# Editing a minibinder against an L7Ae-family protein

The target is a ribosomal protein L7Ae/L30e/S12e/Gadd45 domain-containing protein from Synergistota.

Target sequence: MNDRLSGLLGIARKAGILFSGQDTVRAELRRGKRLLVILSGDHSRNVRSMIEGYRIRGICRVMVIGCLGREELGRLLSTGPTQIVGMPLENGLSEKIEKLLTEEVDRYEQDQGL

Starting binder: SLKELITALVIEEGPSVEAAFDFFRRKGPAERERQYQRWRNPGLPDAMTLSEFAEQIRRAVAAQ

The predicted pose of the binder on its target:
């Protein structure tokens, strides 16, 4: 999963549509930009509370990468520690990124016979 | 379905897939259905949010 996530986030960054950091993501959400918001596993409660208001209103969808802390997510982006990024929602890249976790759930169910 | 609840938990709250599946697998079928209804029906007196389920999963993992 991490290699695929890194590649898709890299494409978003190259395309100029990846927003990094709480202030940047909040600014885009305040403007009404519809985002996929991706959170590190160790994201702060303050960040989650701010995002939850927008999620409830349907402005963003939220995805938590529980296995990656801020240091690891930052390394994937070649930045300092990063707990939050955003990118346009209803986008081919955002759809592929969301599917990474859905596919992991599906594979576990298949492999373990649950 | 229970898979819907597990998928939402993994995506929105971040427990591992294994931890989420194991938490519910240890319950019998009737208990799994009851827990699913607690999430599905937010008006129930014992309704449960994803955040509350995630906390229970974290506690179960820590007890191992």
């Amino acid at each position: 999963m991490n290699d695929r996530l890194s590649g898709l986030l890299g494409i978003a960054r190259k395309a100029g549509i990846l927003f990094s950091g709480q202030d940047t993501v909040r600014a885009e959400l305040r403007r009404g930009k519809r985002l996929l918001v991706i959170l590190s596993g160790d994201h702060s409660r303050n960040v989650r509370s701010m995002i939850e208001g927008y999620r409830i209103r349907g402005i963003c969808r939220v995805m938590v990468i529980g296995c990656l802390g801020r240091e690891e997510l930052g390394r994937l982006l070649s930045t300092g520690p990063t707990q939050i990024v955003g990118m346009p929602l209803e986008n081919g890249l955002s759809e592929k990124i969301e599917k990474l976790l859905t596919e992991e759930v599906d594979r576990y169910e298949q492999d373990q016979g649950l | 379905s229970l898979k819907e609840l597990i998928t939402a938990l993994v995506i929105e709250e971040g427990p591992s897939v294994e931890a989420a599946f194991d938490f519910f697998r240890r319950k019998g079928p009737a208990e799994r259905e009851r827990q699913y209804q607690r999430w599905r029906n937010p008006g129930l007196p014992d309704a449960m949010t994803l955040s509350e389920f995630a906390e229970q999963i974290r506690r179960a993992v820590a007890a191992q």

All structures and outcomes here are computed predictions, and none has been tested in the laboratory.

## Lys3Arg

Q: What does Lys3Arg do in the binder's first helix?

A: The mutant is inferior to the starting design by the score. Lys3 forms salt bridges with the target's Asp106 and Glu109, whereas the arginine version cannot be placed reliably. Both residues are positive, so shape probably matters here as well as charge.

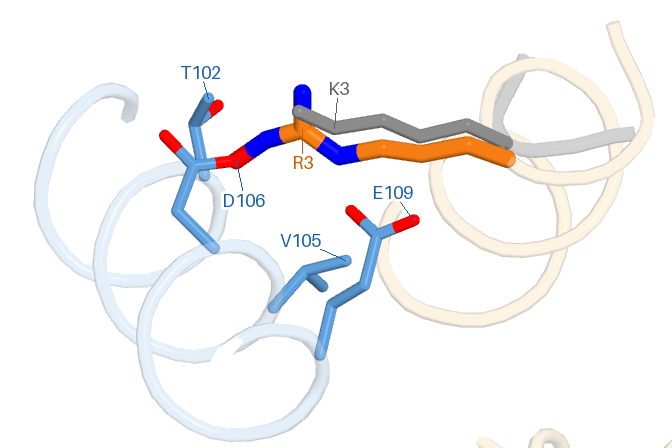
Lys3Arg near the target's Asp106 and Glu109, with the old side chain gray, the new one orange and target residues blue. Here and below, any dashes link polar atoms that lie close in one sampled model; the discussion ignores those that don't recur across predictions.

## Asp22Thr

Q: How does Asp22Thr fare in the second helix?

A: It scores about level with the starting design, which stays. Both side chains only graze the target's Tyr108, so the lost charge seems to matter little.

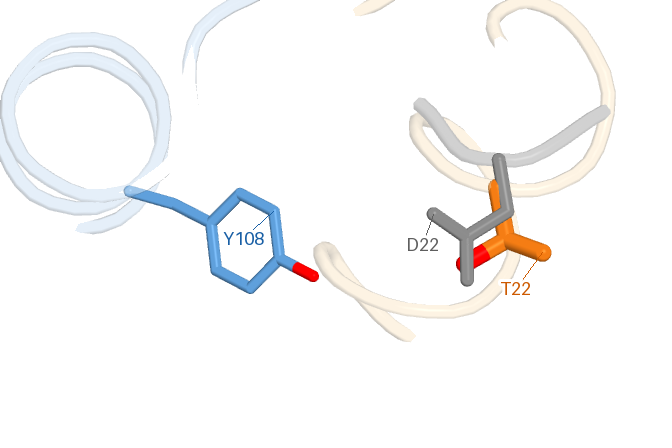
Asp22Thr beside the target's Tyr108.

## Glu18Arg and Ala20Val

Q: What follows from pairing Glu18Arg with Ala20Val in the second helix?

A: This mutant is superior by the score and becomes the current lead. Position 18 rests against the target's Tyr108 before and after, while position 20 makes no lasting target contact. The binder's Arg25 trades contact with the target's Leu114 for a hydrogen bond to the Gly113 backbone. Removing an acid near the target's acidic helix may help, but neither edit can be credited alone.

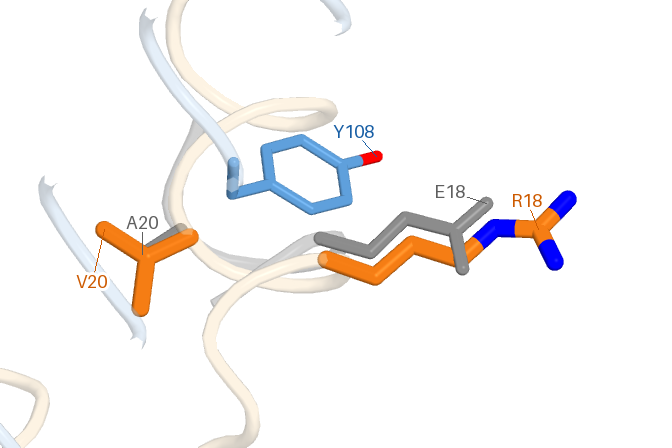
Glu18Arg and Ala20Val with the target's Tyr108.

## Glu12Gln and Arg25Lys

Q: What happens with Glu12Gln in the first helix and Arg25Lys in the second?

A: By the score, the pair is inferior to the current lead. Gln12 keeps the backbone hydrogen bond to the target's Arg48 but gives up a negative charge near Arg48 and Arg55. Lys25 loses the bond to the target's Gly113, instead hydrogen-bonding to Gln112 and touching Leu114. Either edit could be responsible.

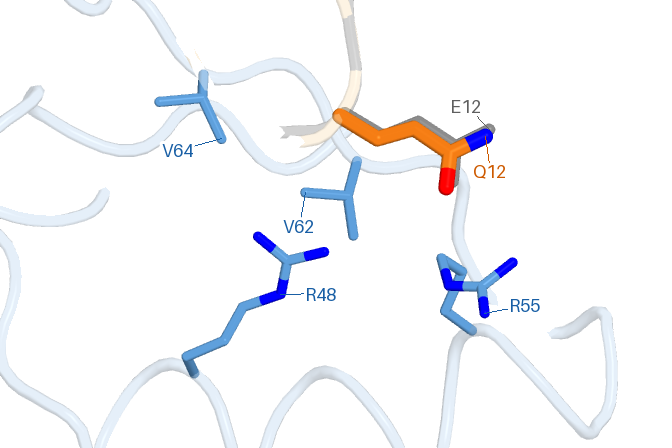
Glu12Gln near the target's Arg48, Arg55 and Val64.

## Phe24Tyr

Q: What is the effect of Phe24Tyr in the second helix?

A: The result is inferior by the score. Phe24 brushes the target's Leu114, while Tyr24 has no persistent target contact. The binder's Arg25 also shifts from the target's Gly113 to Gln112 and Leu114. The added hydroxyl may disturb local packing, though these small shifts do not establish a cause.

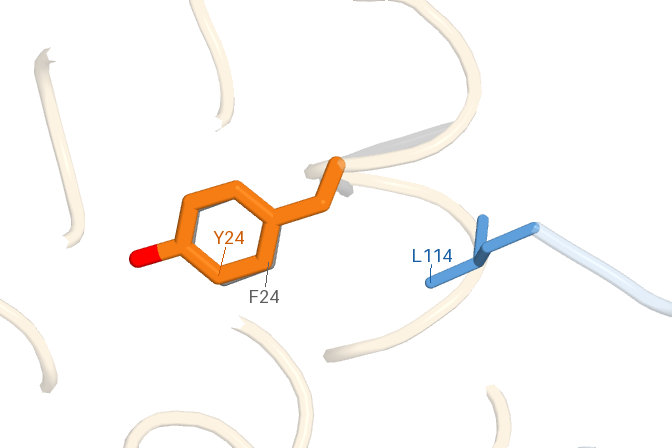
Phe24Tyr beside the target's Leu114.

## Ile11Leu

Q: How does Ile11Leu in the first helix compare?

A: The score is essentially unchanged, so the current lead stays. Like isoleucine, leucine nestles against the target's Met63 and Leu101 and keeps a backbone-to-backbone hydrogen bond with Val64. It also reaches the target's Glu98, with no evident benefit. This hydrophobic site appears to accept either isomer.

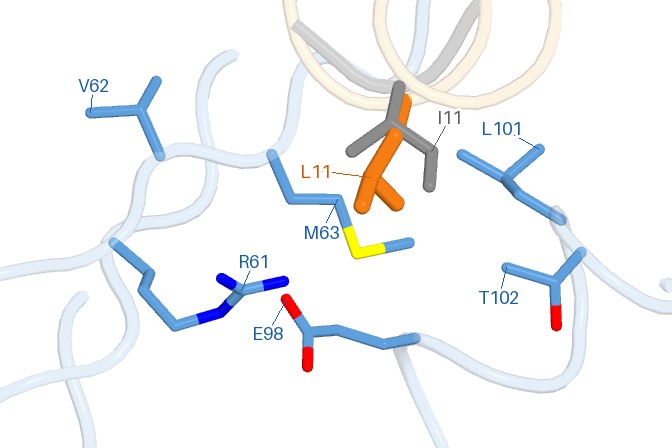
Ile11Leu among the target's Met63, Glu98 and Leu101.

## Glu12Arg and Arg18Leu

Q: What comes of combining Glu12Arg and Arg18Leu, one in each helix?

A: The mutant is far inferior by the score. In the current lead, Glu12 makes a backbone hydrogen bond to the target's Arg48, and Arg18 lies against the target's Tyr108. The mutant has no dependable binding pose. A positive charge near the target's Arg48 and Arg55 plausibly causes repulsion, although the leucine's share is unknown.

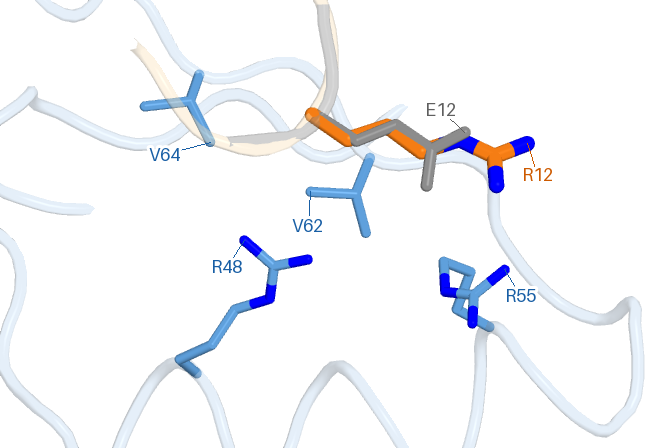
Glu12Arg, with the mutant laid onto the earlier design's pose, near the target's Arg48 and Arg55.

## Ile11Trp

Q: What does Ile11Trp do?

A: By the score, it is far inferior to the current lead. Isoleucine fits against the target's Met63 and Leu101, but with tryptophan the binder's position becomes uncertain. The large indole ring probably crowds this site, which could also pull apart the backbone bond to the target's Val64.

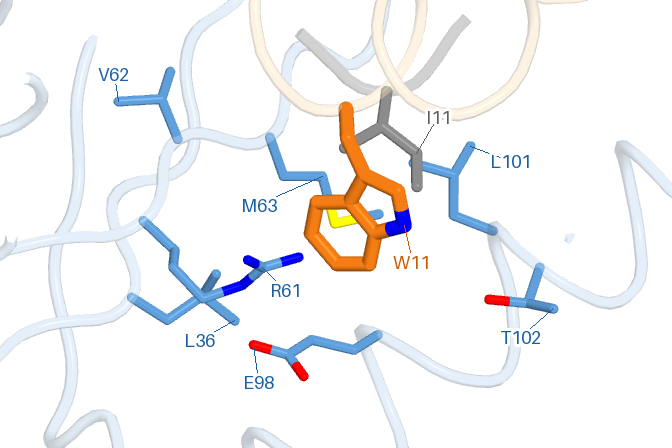
Ile11Trp among the target's Val62, Met63, Leu101 and Thr102.

## Arg25Val

Q: How does the binder respond to Arg25Val?

A: This edit is inferior by the score. The hydrogen bond to the target's Gly113 backbone disappears, and valine only skims Leu114. The binder's Arg32 loses its contact with that leucine too. Valine seems too short to engage the target's tail, and its branched shape is generally less favorable in helices.

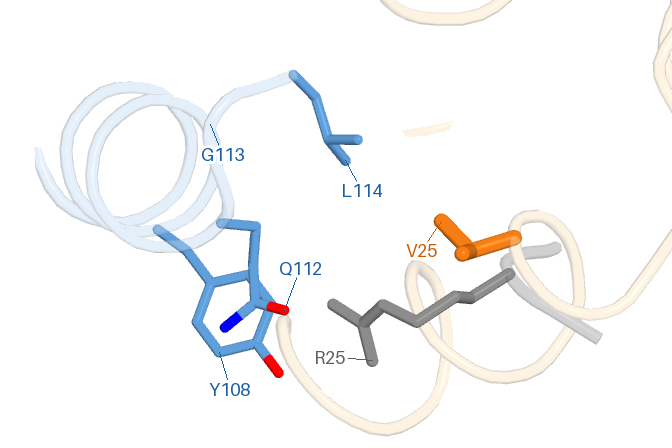
Arg25Val near the target's Gln112, Gly113 and Leu114.

## Phe21Trp and Arg25His

Q: What do Phe21Trp and Arg25His do together in the second helix?

A: They score about the same as the current lead and are not kept. Phe21 touches the target's Val105, Tyr108, Glu109 and Leu114; tryptophan keeps Tyr108 and Leu114 but exchanges the others for Gln112. His25 leans on the target's Leu114 in place of bonding to Gly113. Elsewhere, the binder's Asp22 gains a hydrogen bond to the target's Tyr108, and the binder's Arg32 leaves Leu114. Gains and losses may cancel.

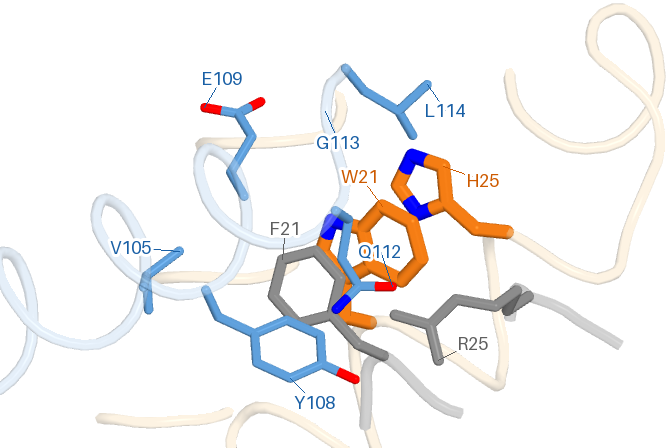
Phe21Trp and Arg25His near the target's Val105, Tyr108, Gln112 and Leu114.

## Ile11Val

Q: What is the outcome of Ile11Val?

A: The mutant is superior by the score and takes over as the current lead. Valine retains the contacts with the target's Met63 and Leu101 and the backbone bond to Val64, so the contacts alone do not explain the gain. With leucine neutral and tryptophan much poorer, a reasonable inference is that this tight site prefers a compact hydrophobic side chain.

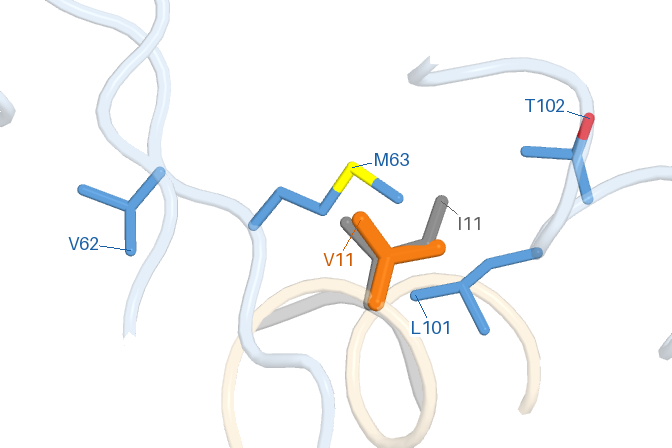
Ile11Val beside the target's Met63 and Leu101.

## Arg25Tyr

Q: How does Arg25Tyr fare?

A: It is superior by the score, and is carried forward with the earlier retained edits. In the preceding lead, Arg25 both bonds to the target's Gly113 and touches Leu114. Tyrosine keeps only the Leu114 contact, while the binder's Lys3 gains one with the target's Val105. The hydrogen bond is evidently dispensable, and a broad ring may cover the leucine better than arginine or short valine does.

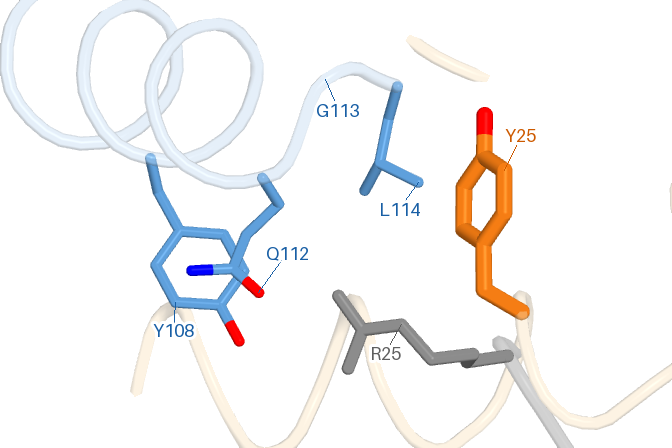
Arg25Tyr near the target's Tyr108, Gly113 and Leu114.

## Lys27Leu

Q: What does Lys27Leu do in the loop after the second helix?

A: The score hardly moves, and the edit is dropped. Neither residue makes sustained contact with the target, which probably explains why replacing a charge with a hydrophobic group has so little effect.

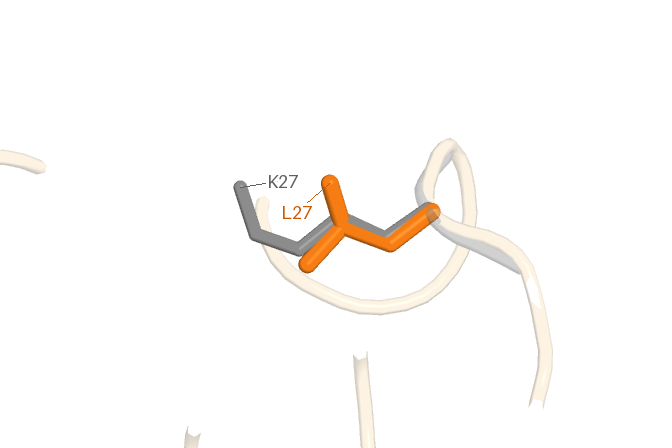
Lys27Leu, with no target residue close enough to be drawn.

## Ala8Arg and Arg18Ala

Q: What results from Ala8Arg in the first helix with Arg18Ala in the second?

A: The mutant ties roughly with the current lead by the score and is set aside. Ala8 has no regular target contact, whereas Arg8 brings a like charge close to the target's Arg55. Ala18 still touches the target's Tyr108. Any repulsion is either mild or offset by the other edit.

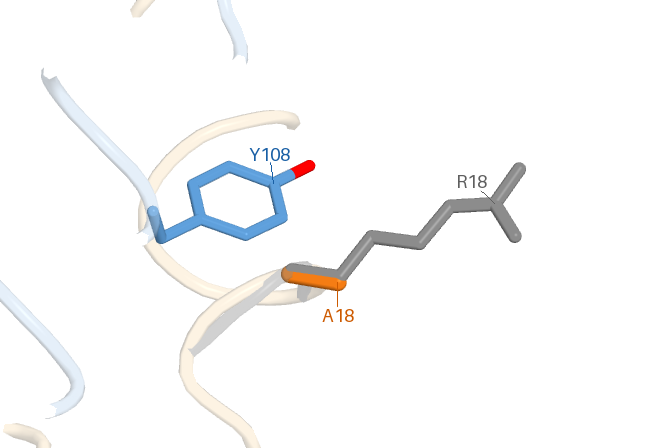
Arg18Ala beside the target's Tyr108.

## Lys3Tyr and Gly14Val

Q: What happens when Lys3Tyr is joined by Gly14Val, in the loop between the first two helices?

A: The combination is far inferior by the score. Lys3 lies against the target's Val105 and pairs with Asp106 and Glu109, while Gly14 lightly touches the target's Val64 and Gly66. No trustworthy pose emerges for the mutant. Tyrosine cannot form those salt bridges, and valine may strain a turn suited to glycine; either could account for the drop.

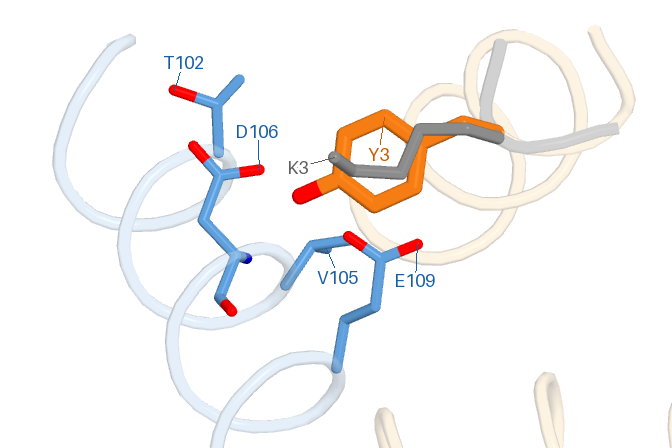
Lys3Tyr, with the mutant laid onto the earlier design's pose, near the target's Val105, Asp106 and Glu109.

## Glu13Gln

Q: What does Glu13Gln change at the end of the first helix?

A: By the score, very little, so the current lead stands. The salt bridge with the target's Arg48 gives way to glancing contact with Arg48 and Val64. The binder's Thr7 and Val11 also lose touch with the target's Thr102 and Leu101, respectively. The bridge appears to contribute little, perhaps because water competes for both charges.

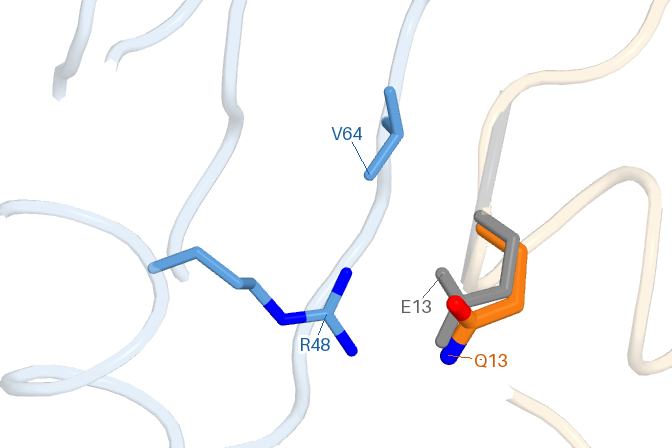
Glu13Gln near the target's Arg48 and Val64.

## Arg18Ala

Q: How does Arg18Ala perform alone?

A: It is on a par with the current lead by the score and is not adopted. Alanine still meets the target's Tyr108, suggesting that arginine's length and charge are unnecessary. The earlier gain from Glu18Arg with Ala20Val may therefore come from removing glutamate, adding valine, or both.

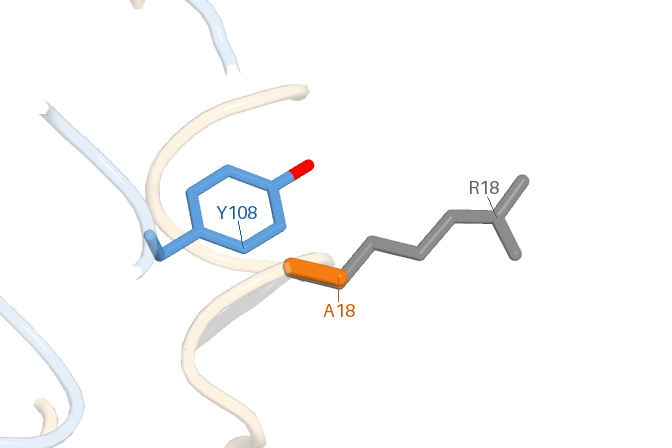
Arg18Ala next to the target's Tyr108.

## What the target wants from a binder

The best design carries Ile11Val, Glu18Arg, Ala20Val and Arg25Tyr. It is far superior to the start by the score, and its interface is predicted with confidence.

Final binder: SLKELITALVVEEGPSVRAVFDFFYRKGPAERERQYQRWRNPGLPDAMTLSEFAEQIRRAVAAQ

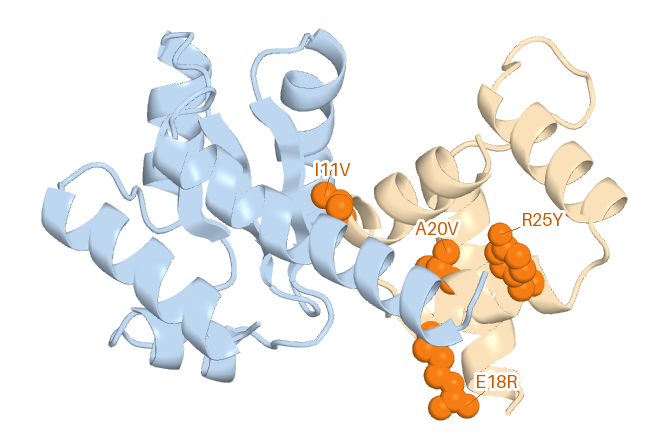
The final complex, with the target pale blue, the binder pale orange and side chains that differ from the start as orange spheres.

The predictions favor a compact hydrophobic residue at binder position 11, valine being the best tried, against the target's Met63 and Leu101 and with its backbone bonded to Val64. The binder's Val10, Val17 and Phe21 form a nonpolar surface over the target helix bearing Val105 and Tyr108. At binder position 25, tyrosine is favored for covering the target's Leu114.

Around this core, the predictions favor lysine at binder position 3, facing the target's Asp106 and Glu109. Glutamate at binder position 12, near the target's arginines, and glycine at 14 are prudent to keep, though both were changed only in paired edits. Binder positions 13, 18, 22 and 27 tolerate the single edits tried.

The predictions argue against tryptophan at binder position 11, arginine at 3, tyrosine at 24, valine at 25 and, less certainly, a positive charge at 12.